# Editing a minibinder against a Halococcus zinc-binding CMP/dCMP deaminase

Target sequence: MSTDDDHEAYMERAFELAREAGERGDGPYGSLLVLDGEIVMEANNHENTDDDIAAHPELALARRGASELTSEECERTVMYTSTEPCPMCSGGMAIAGLGGVVYSVAAARAAEEFDGDAAMIPCGEVFESFDHDAEVVRGVREDDGLDIHREYRSV

Starting binder: SSEVREEIQDELFDMQNQRFRLVKSKDPEDKKIRKKMRKLLRQANRQYDENPDEEELEKEFEEIKAEFQKLYKKAKKRQEEREAKQ

The predicted pose of the binder on its target:
Amino acid sequence: MSTDDDHEAYMERAFELAREAGERGDGPYGSLLVLDGEIVMEANNHENTDDDIAAHPELALARRGASELTSEECERTVMYTSTEPCPMCSGGMAIAGLGGVVYSVAAARAAEEFDGDAAMIPCGEVFESFDHDAEVVRGVREDDGLDIHREYRSV
Amino acid sequence: SSEVREEIQDELFDMQNQRFRLVKSKDPEDKKIRKKMRKLLRQANRQYDENPDEEELEKEFEEIKAEFQKLYKKAKKRQEEREAKQ
């Protein structure tokens, strides 16, 4: 119940994590896992500082979630993330059995503004290819999330 | 116009939250309803992201919304009936 009413508050935390990554010189991406109304895990991007193409927060949290939570707990766990998960991370989330994702900036919106015509498969389509029934809530404070991208990414 | 897309975005957000707030049930009929709702949301999101023709987008979205709301009403009624029996 409280998780649904708190989307904006959880997203603010994801934005803070994103800004931390951006200030560090990594991509401005932040994510957290919420289980039964509590934040149980947080991560942000470390691609540049770790020199690791897979150091995305969504994948880190999917891996930790699968390792540290039961499958039933994963099914009740919702990821809040500042930007729509890429296909790599979405696959990890489906394999981990995470119950949902709430995101701010759609990958299509970010691509339109920053990546030219580079399109990514939407996370919901990746989940469908795994027959993974996850909740997907898009667009939470999307303009605020896009402002973070504008602050840390050059044109 | 940006007003048409903004209105659709708001309604799509509401629909996503409606499904998000439904209590999951292991009953096969409830699973079937939830799956249909998921497919409708995916269609709506894809149209919103990929369709530049706002008249066509609005028409397609209204059709999707109508079917989604029928399914939501059915799912919600079934949920309330289960809760009344607990």

All structures and binding effects here were computed, and only experiments could confirm them.

## Round 1: V23P, K39D and D53N

Binder Val23 and Asp53, both in loops, had no steady partners, while Lys39 in helix 2 grazed the target's Glu128. The edited design ranked lower, and the starting binder remained the incumbent. The model could not place the variant reliably, so its contacts were unknown. Asp39 may have repelled target Glu128, or proline may have strained the loop.

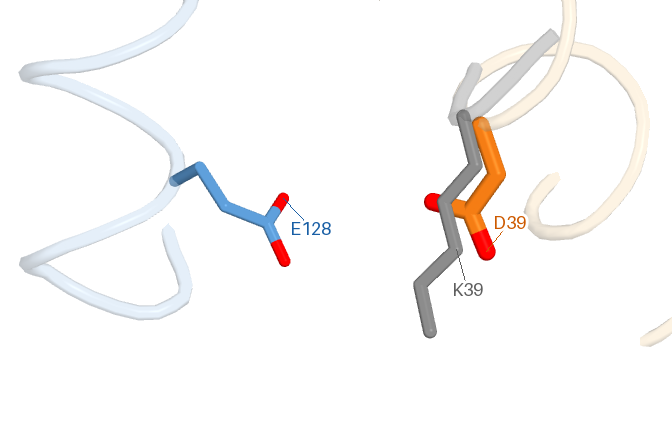
K39D near target Glu128, with the old side chain gray, the new one orange and target residues blue. Throughout, dashed lines are the polar contacts of just the one model drawn; only those that persist from model to model count as bonds in the text.

## Round 2: E6K and N45D

Binder Glu6 in helix 1 had no lasting target contact, and Asn45 in helix 2 hydrogen-bonded to the target's Arg138. Predicted binding became much stronger, and both edits were carried forward.

Asp45 formed a salt bridge with that arginine, while Lys6 stayed out of contact. Binder Gln16 also gained a hydrogen bond to the arginine's backbone, and binder Lys39 paired with target Glu128. Turning a neutral hydrogen bond into a charge pair was the likeliest explanation, though Lys6 could have helped attract this acidic target from a distance.

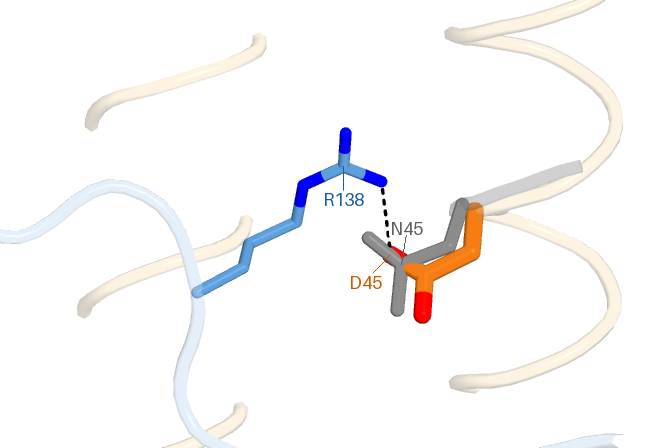
N45D beside target Arg138.

## Round 3: N17T

Asn17, in binder helix 1, hydrogen-bonded to the target's His7. With threonine there, the design was less likely to bind, by the model, and was set aside. Thr17 only brushed target Asp4, suggesting that the shorter side chain could not reach the histidine in this arrangement.

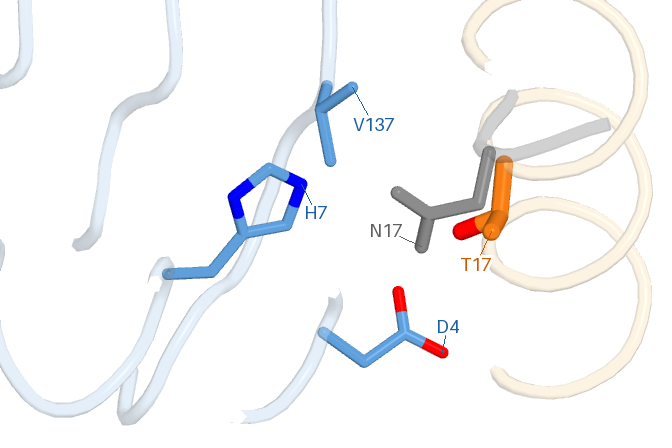
N17T with target Asp4, His7 and Val137.

## Round 4: F20L

Phe20, in binder helix 1, lay against the target's Met1, His7, Val78, Glu135 and Val137. The predicted effect was negative, so phenylalanine stayed. Leu20 retained only Met1 and Glu135 of those partners, and binder Arg42 lost its salt bridge to target Glu125. The smaller side chain probably covered the patch less well in this design.

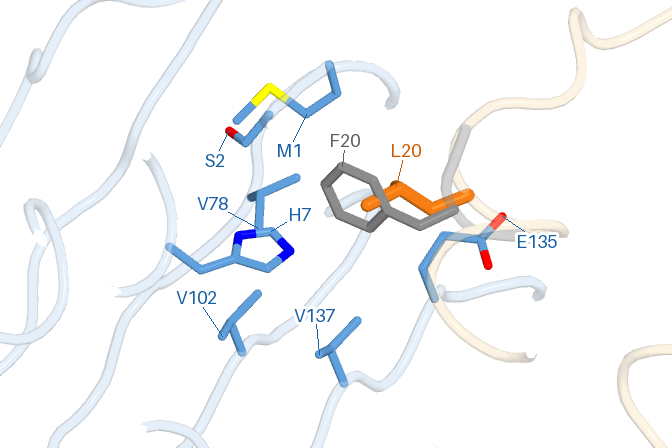
F20L among target Met1, His7, Val78, Glu135 and Val137.

## Round 5: K35R and R42M

In binder helix 2, Lys35 lightly touched the target's Asp131, while Arg42 rested against target Glu125 and Glu128, forming a salt bridge with the former. Predicted binding weakened, and neither edit was kept. Arg35 gained a salt bridge to the aspartate, and Met42 touched both glutamates without any charge pairing. Placing a nonpolar group between two carboxylates may have outweighed the new bridge.

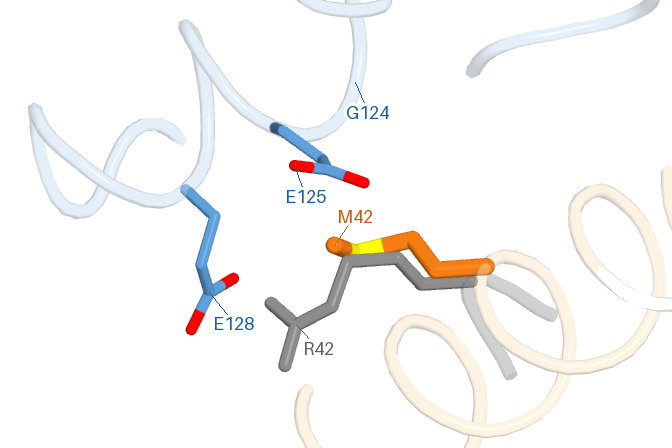
R42M near target Gly124, Glu125 and Glu128.

## Round 6: R19A

Arg19, in binder helix 1, made salt bridges to the target's Asp133 and Glu135. The alanine variant ranked far higher and became the incumbent.

Ala19 just skimmed target Glu135, but binder Lys24 now hydrogen-bonded to the backbone of target Gly99 and Asp133, and binder Phe20 reached target Val102. Binder Arg38, Lys39 and Arg42 each lost a salt bridge as well. The long arginine had perhaps crowded this site, so that removing it let its neighbours settle against the target.

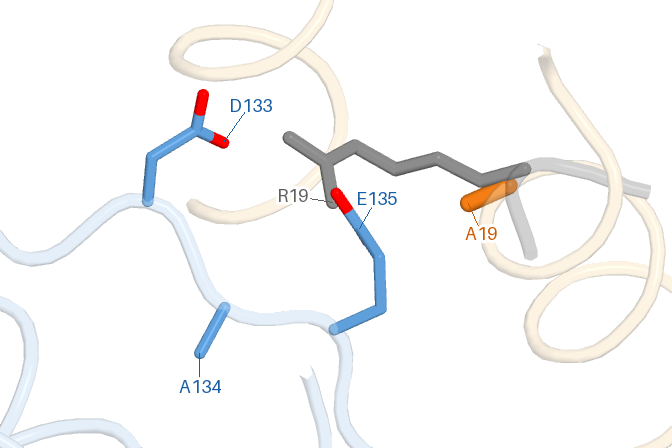
R19A beside target Asp133, Ala134 and Glu135.

## Round 7: F20L

Binder Phe20 now touched the target's Met1, Ser2, His7, Val78, Val102, Glu135 and Val137. Leucine left predicted binding about the same and was not adopted. It held Met1, Glu135 and Val137 on the target. Keeping the valine, which it had lost in round 4, may explain why it was tolerated alongside binder Ala19.

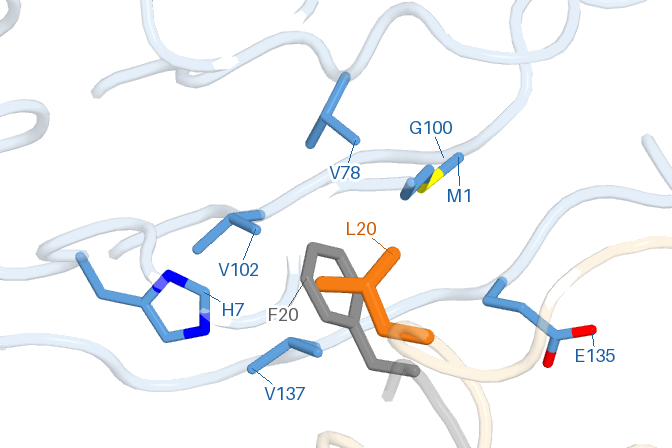
F20L with target Met1, Val102, Glu135 and Val137.

## Round 8: F20W and R21Y

Binder Phe20 occupied the same patch, and its neighbour Arg21 formed a salt bridge with the target's Asp4. Together the edits lowered the ranking and were dropped. Trp20 lay on target His7, Val78, Gly100, Val102, Glu135 and Val137, but Tyr21 found no stable partner, and binder Phe13 slipped off target Asp4, Val137 and Val140. Either the bulkier ring or the lost charge could have been responsible.

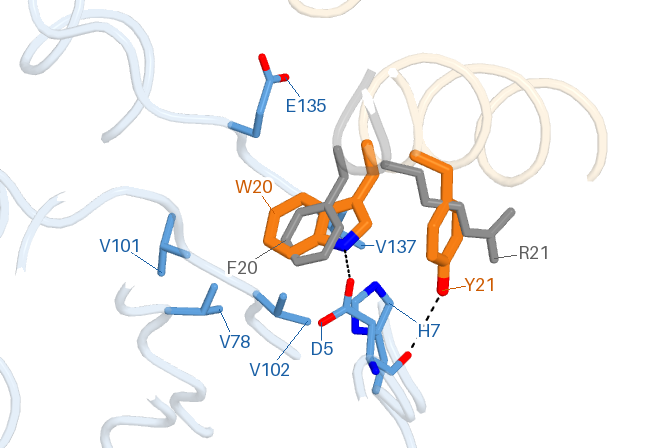
F20W and R21Y near target His7, Val78, Glu135 and Val137.

## Round 9: F13R and E81A

Phe13, in binder helix 1, contacted the target's Asp4, Val137 and Val140; Glu81 in helix 3 had no regular partner. The ranking hardly moved, and the incumbent stood. Arg13 kept both valines and hydrogen-bonded to the backbone of target Gly139, while Ala81 made no steady contact. Binder Gln9 gained hydrogen bonds to target Arg138 and Glu142, but binder Arg38 lost its bridge to target Glu135, so gains and losses may have cancelled.

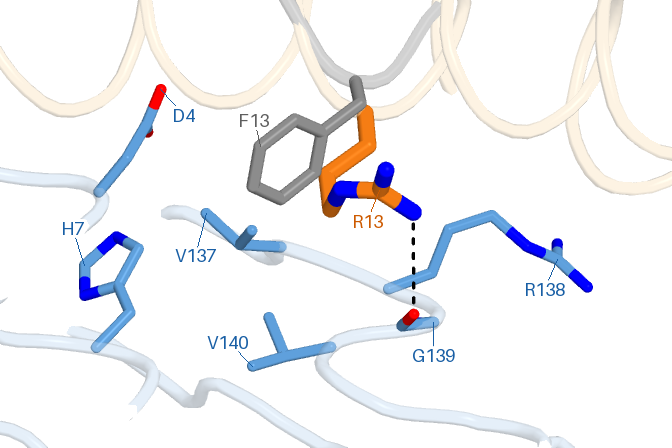
F13R with target Val137, Gly139 and Val140.

## Round 10: F13R, F20L and E50F

Binder Phe13 and Phe20 flanked the target's Val137, while Glu50 in helix 2 had no persistent contact. By the model, the combination was more likely to bind, and all three edits entered the incumbent.

Arg13 again reached the backbone of target Gly139, Leu20 sat on target Glu135 and Val137, and binder Gln9 bonded to target Arg138 and Glu142. Phe50 found a new nonpolar surface on target Ala108 and Pro122. Since the other edits had appeared in neutral rounds, this contact plausibly contributed, but E50F was never tested alone.

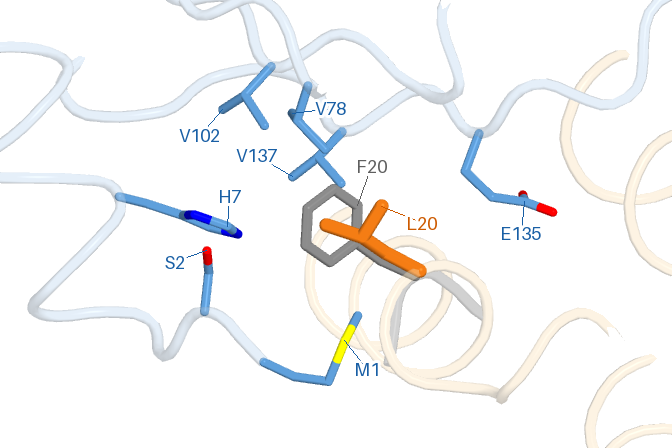
F20L near target Glu135 and Val137.

## Round 11: R42N

Binder Arg42 hydrogen-bonded to the backbone of the target's Gly124 and Ala134 and paired with target Glu128. The predicted effect was neutral, and arginine remained. Asn42 kept the glycine bond and hydrogen-bonded to the glutamate, which also gained binder Lys39 as a partner while losing binder Arg38. A neutral hydrogen-bond donor apparently sufficed here.

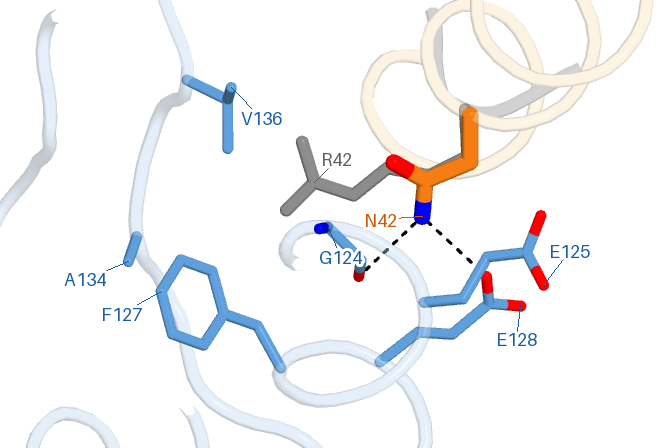
R42N with target Gly124, Glu125, Glu128 and Ala134.

## Round 12: K24N and R42N

Binder loop residue Lys24 bonded to the backbone of the target's Gly99 and Asp133, and binder Arg42 held target Gly124, Glu128 and Ala134. Predicted binding was essentially unchanged, so neither edit was retained. Asn42 again bonded to the glycine and glutamate, while Asn24 made only slight contact with target Glu75. New bridges from binder Arg34 and Arg38 to target Glu135 may have compensated, though each arginine also lost one. The Lys24 bonds seemed dispensable by this stage.

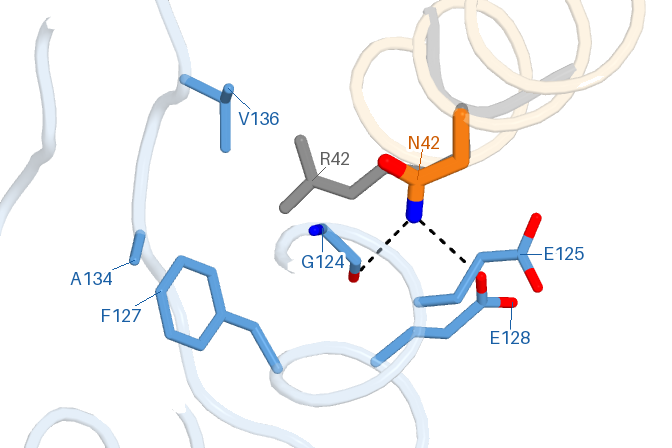
R42N near target Gly124, Glu128 and Ala134.

## Round 13: K35R, R42K and D45Y

Binder Lys35, Arg42 and Asp45 formed salt bridges with the target's Asp131, Glu128 and Arg138, respectively. This variant ranked below the incumbent and was discarded. Arg35 and Lys42 preserved their bridges, but Lys42 lacked arginine's backbone bonds, and Tyr45 merely leaned on target Arg138. Binder Gln9 also lost its hydrogen bonds. Losing the charge pair at position 45 was a plausible cause, although the edits could not be separated.

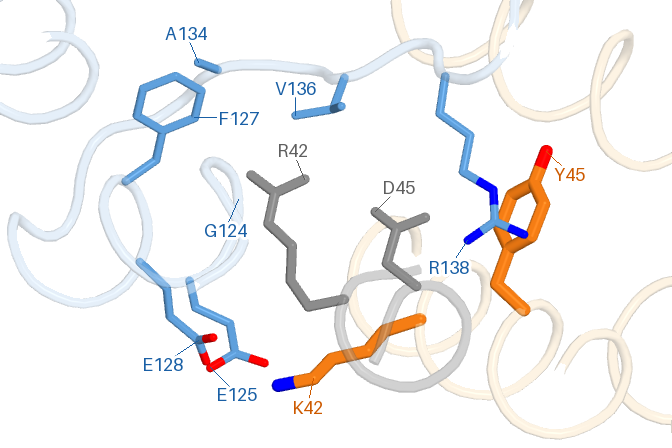
R42K and D45Y with target Gly124, Glu128, Ala134 and Arg138.

## Round 14: R21H and R34H

Binder Arg21 hydrogen-bonded to the backbone of the target's Ser2, and Arg34 in helix 2 paired with target Asp133. The design was about as likely to bind, by the model, and the incumbent was kept. His21 preserved the backbone bond and touched target Met1, whereas His34 had no steady partner. Binder Lys24 switched to a salt bridge with target Glu75. The Arg34 bridge was probably replaceable, as binder Arg38 had shared its aspartate.

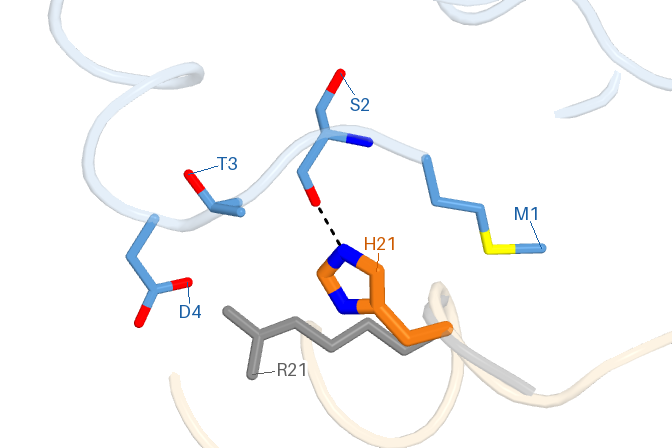
R21H beside target Met1 and Ser2.

## Round 15: N17T

Binder Asn17 now hydrogen-bonded to the target's Asp4 and His7 and touched target Val137. Threonine made little difference to the ranking and was not kept. Unlike in round 3, it maintained the histidine bond, and binder Gln16 gained a bond to the backbone of target Val136. Both results suggested that reaching the histidine mattered more than which polar residue did so.

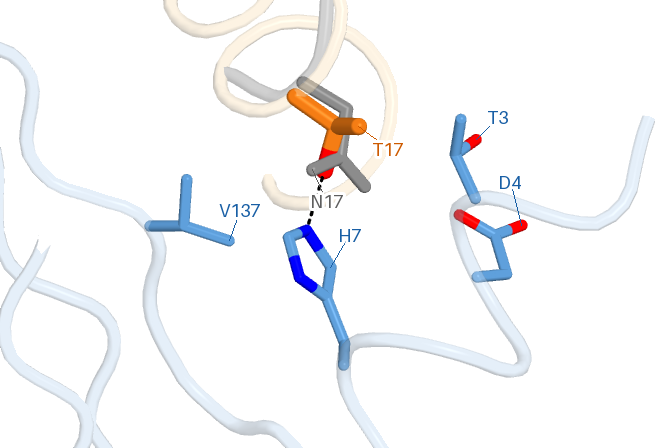
N17T with target Asp4, His7 and Val137.

## Round 16: A19H and D45W

Binder Ala19 rested on the target's Glu135, and binder Asp45 paired with target Arg138. Predicted binding was far weaker, and both edits were rejected. His19 hydrogen-bonded to the glutamate, Trp45 lay against the arginine without a salt bridge, and binder Gln9 lost its bonds, as in round 13. Renewed crowding at 19 and the missing charge at 45 could each have contributed.

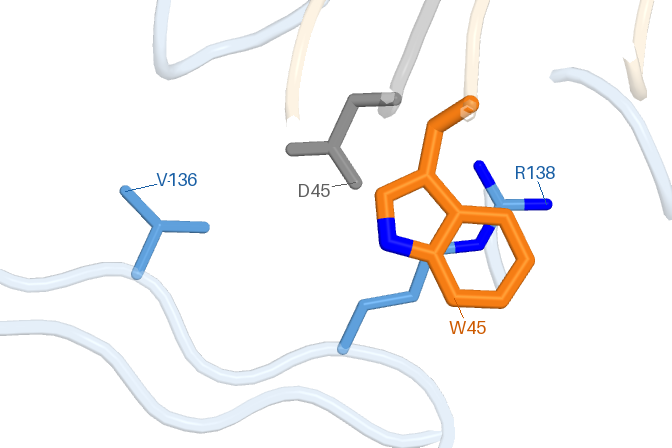
D45W near target Val136 and Arg138.

## Round 17: Q9K

Gln9, in binder helix 1, hydrogen-bonded to the target's Arg138 and Glu142. Lysine had a negative predicted effect and was not carried forward. It formed a salt bridge with the glutamate but lost the arginine contact and approached target Arg109, which probably repelled it. Glutamine, able both to donate and accept hydrogen bonds, seemed better suited to these mixed charges.

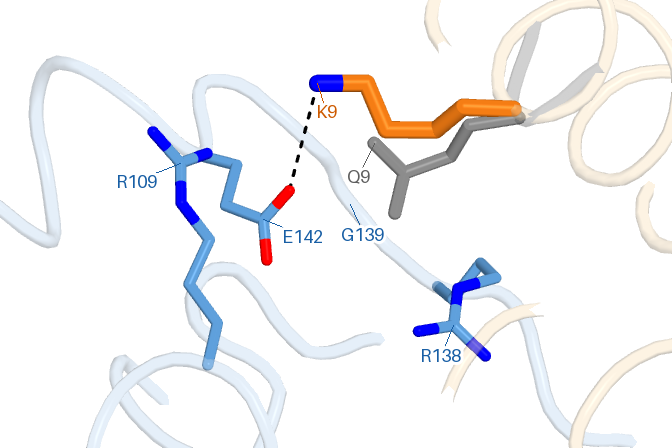
Q9K among target Arg109, Arg138 and Glu142.

## The final design

The round 10 design was the overall best and ranked far above the start, with a confidently predicted interface. It carried E6K, F13R, R19A, F20L, N45D and E50F.

Final binder: SSEVRKEIQDELRDMQNQALRLVKSKDPEDKKIRKKMRKLLRQADRQYDFNPDEEELEKEFEEIKAEFQKLYKKAKKRQEEREAKQ

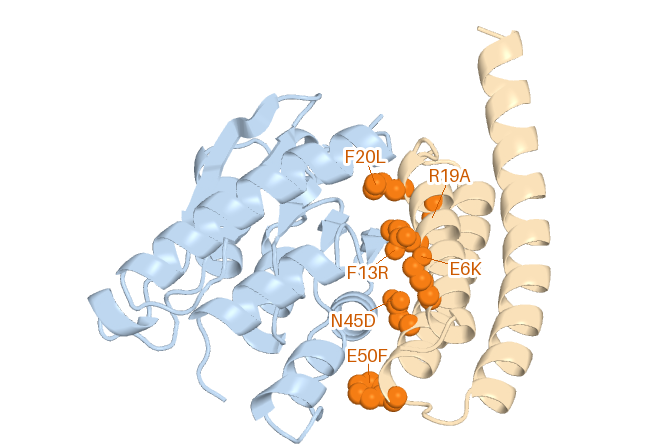
The final complex, with the target pale blue, the binder pale orange and side chains that differ from the start as orange spheres.

## What this target wants from a binder

The predictions favored a binder built around the target strand from Glu135 to Arg138. Target Arg138 was best served by an acid at binder position 45, alongside binder Asp49, and neutral, polar Gln9. Lysine at 9 was disfavored, as were both designs with an aromatic at 45.

In binder helix 1, the clearest preference was for a small residue at 19, even at the cost of salt bridges. Phenylalanine or arginine at 13 and phenylalanine or leucine at 20 could cover target Val137, though leucine was tolerated only in designs with Ala19. Position 17 seemed to need a hydrogen bond to target His7.

Binder helix 2 faced target Glu125, Glu128, Asp131 and Asp133 with basic side chains. Position 42 accepted arginine or asparagine, both of which bonded to the backbone of target Gly124. Designs with methionine or lysine there, or aspartate at 39, ranked lower, although each included other edits. The best design also placed a hydrophobic ring at binder position 50 against target Ala108 and Pro122. Overall, the predictions favored charges matched to their immediate surroundings, and an extra salt bridge did not reliably help.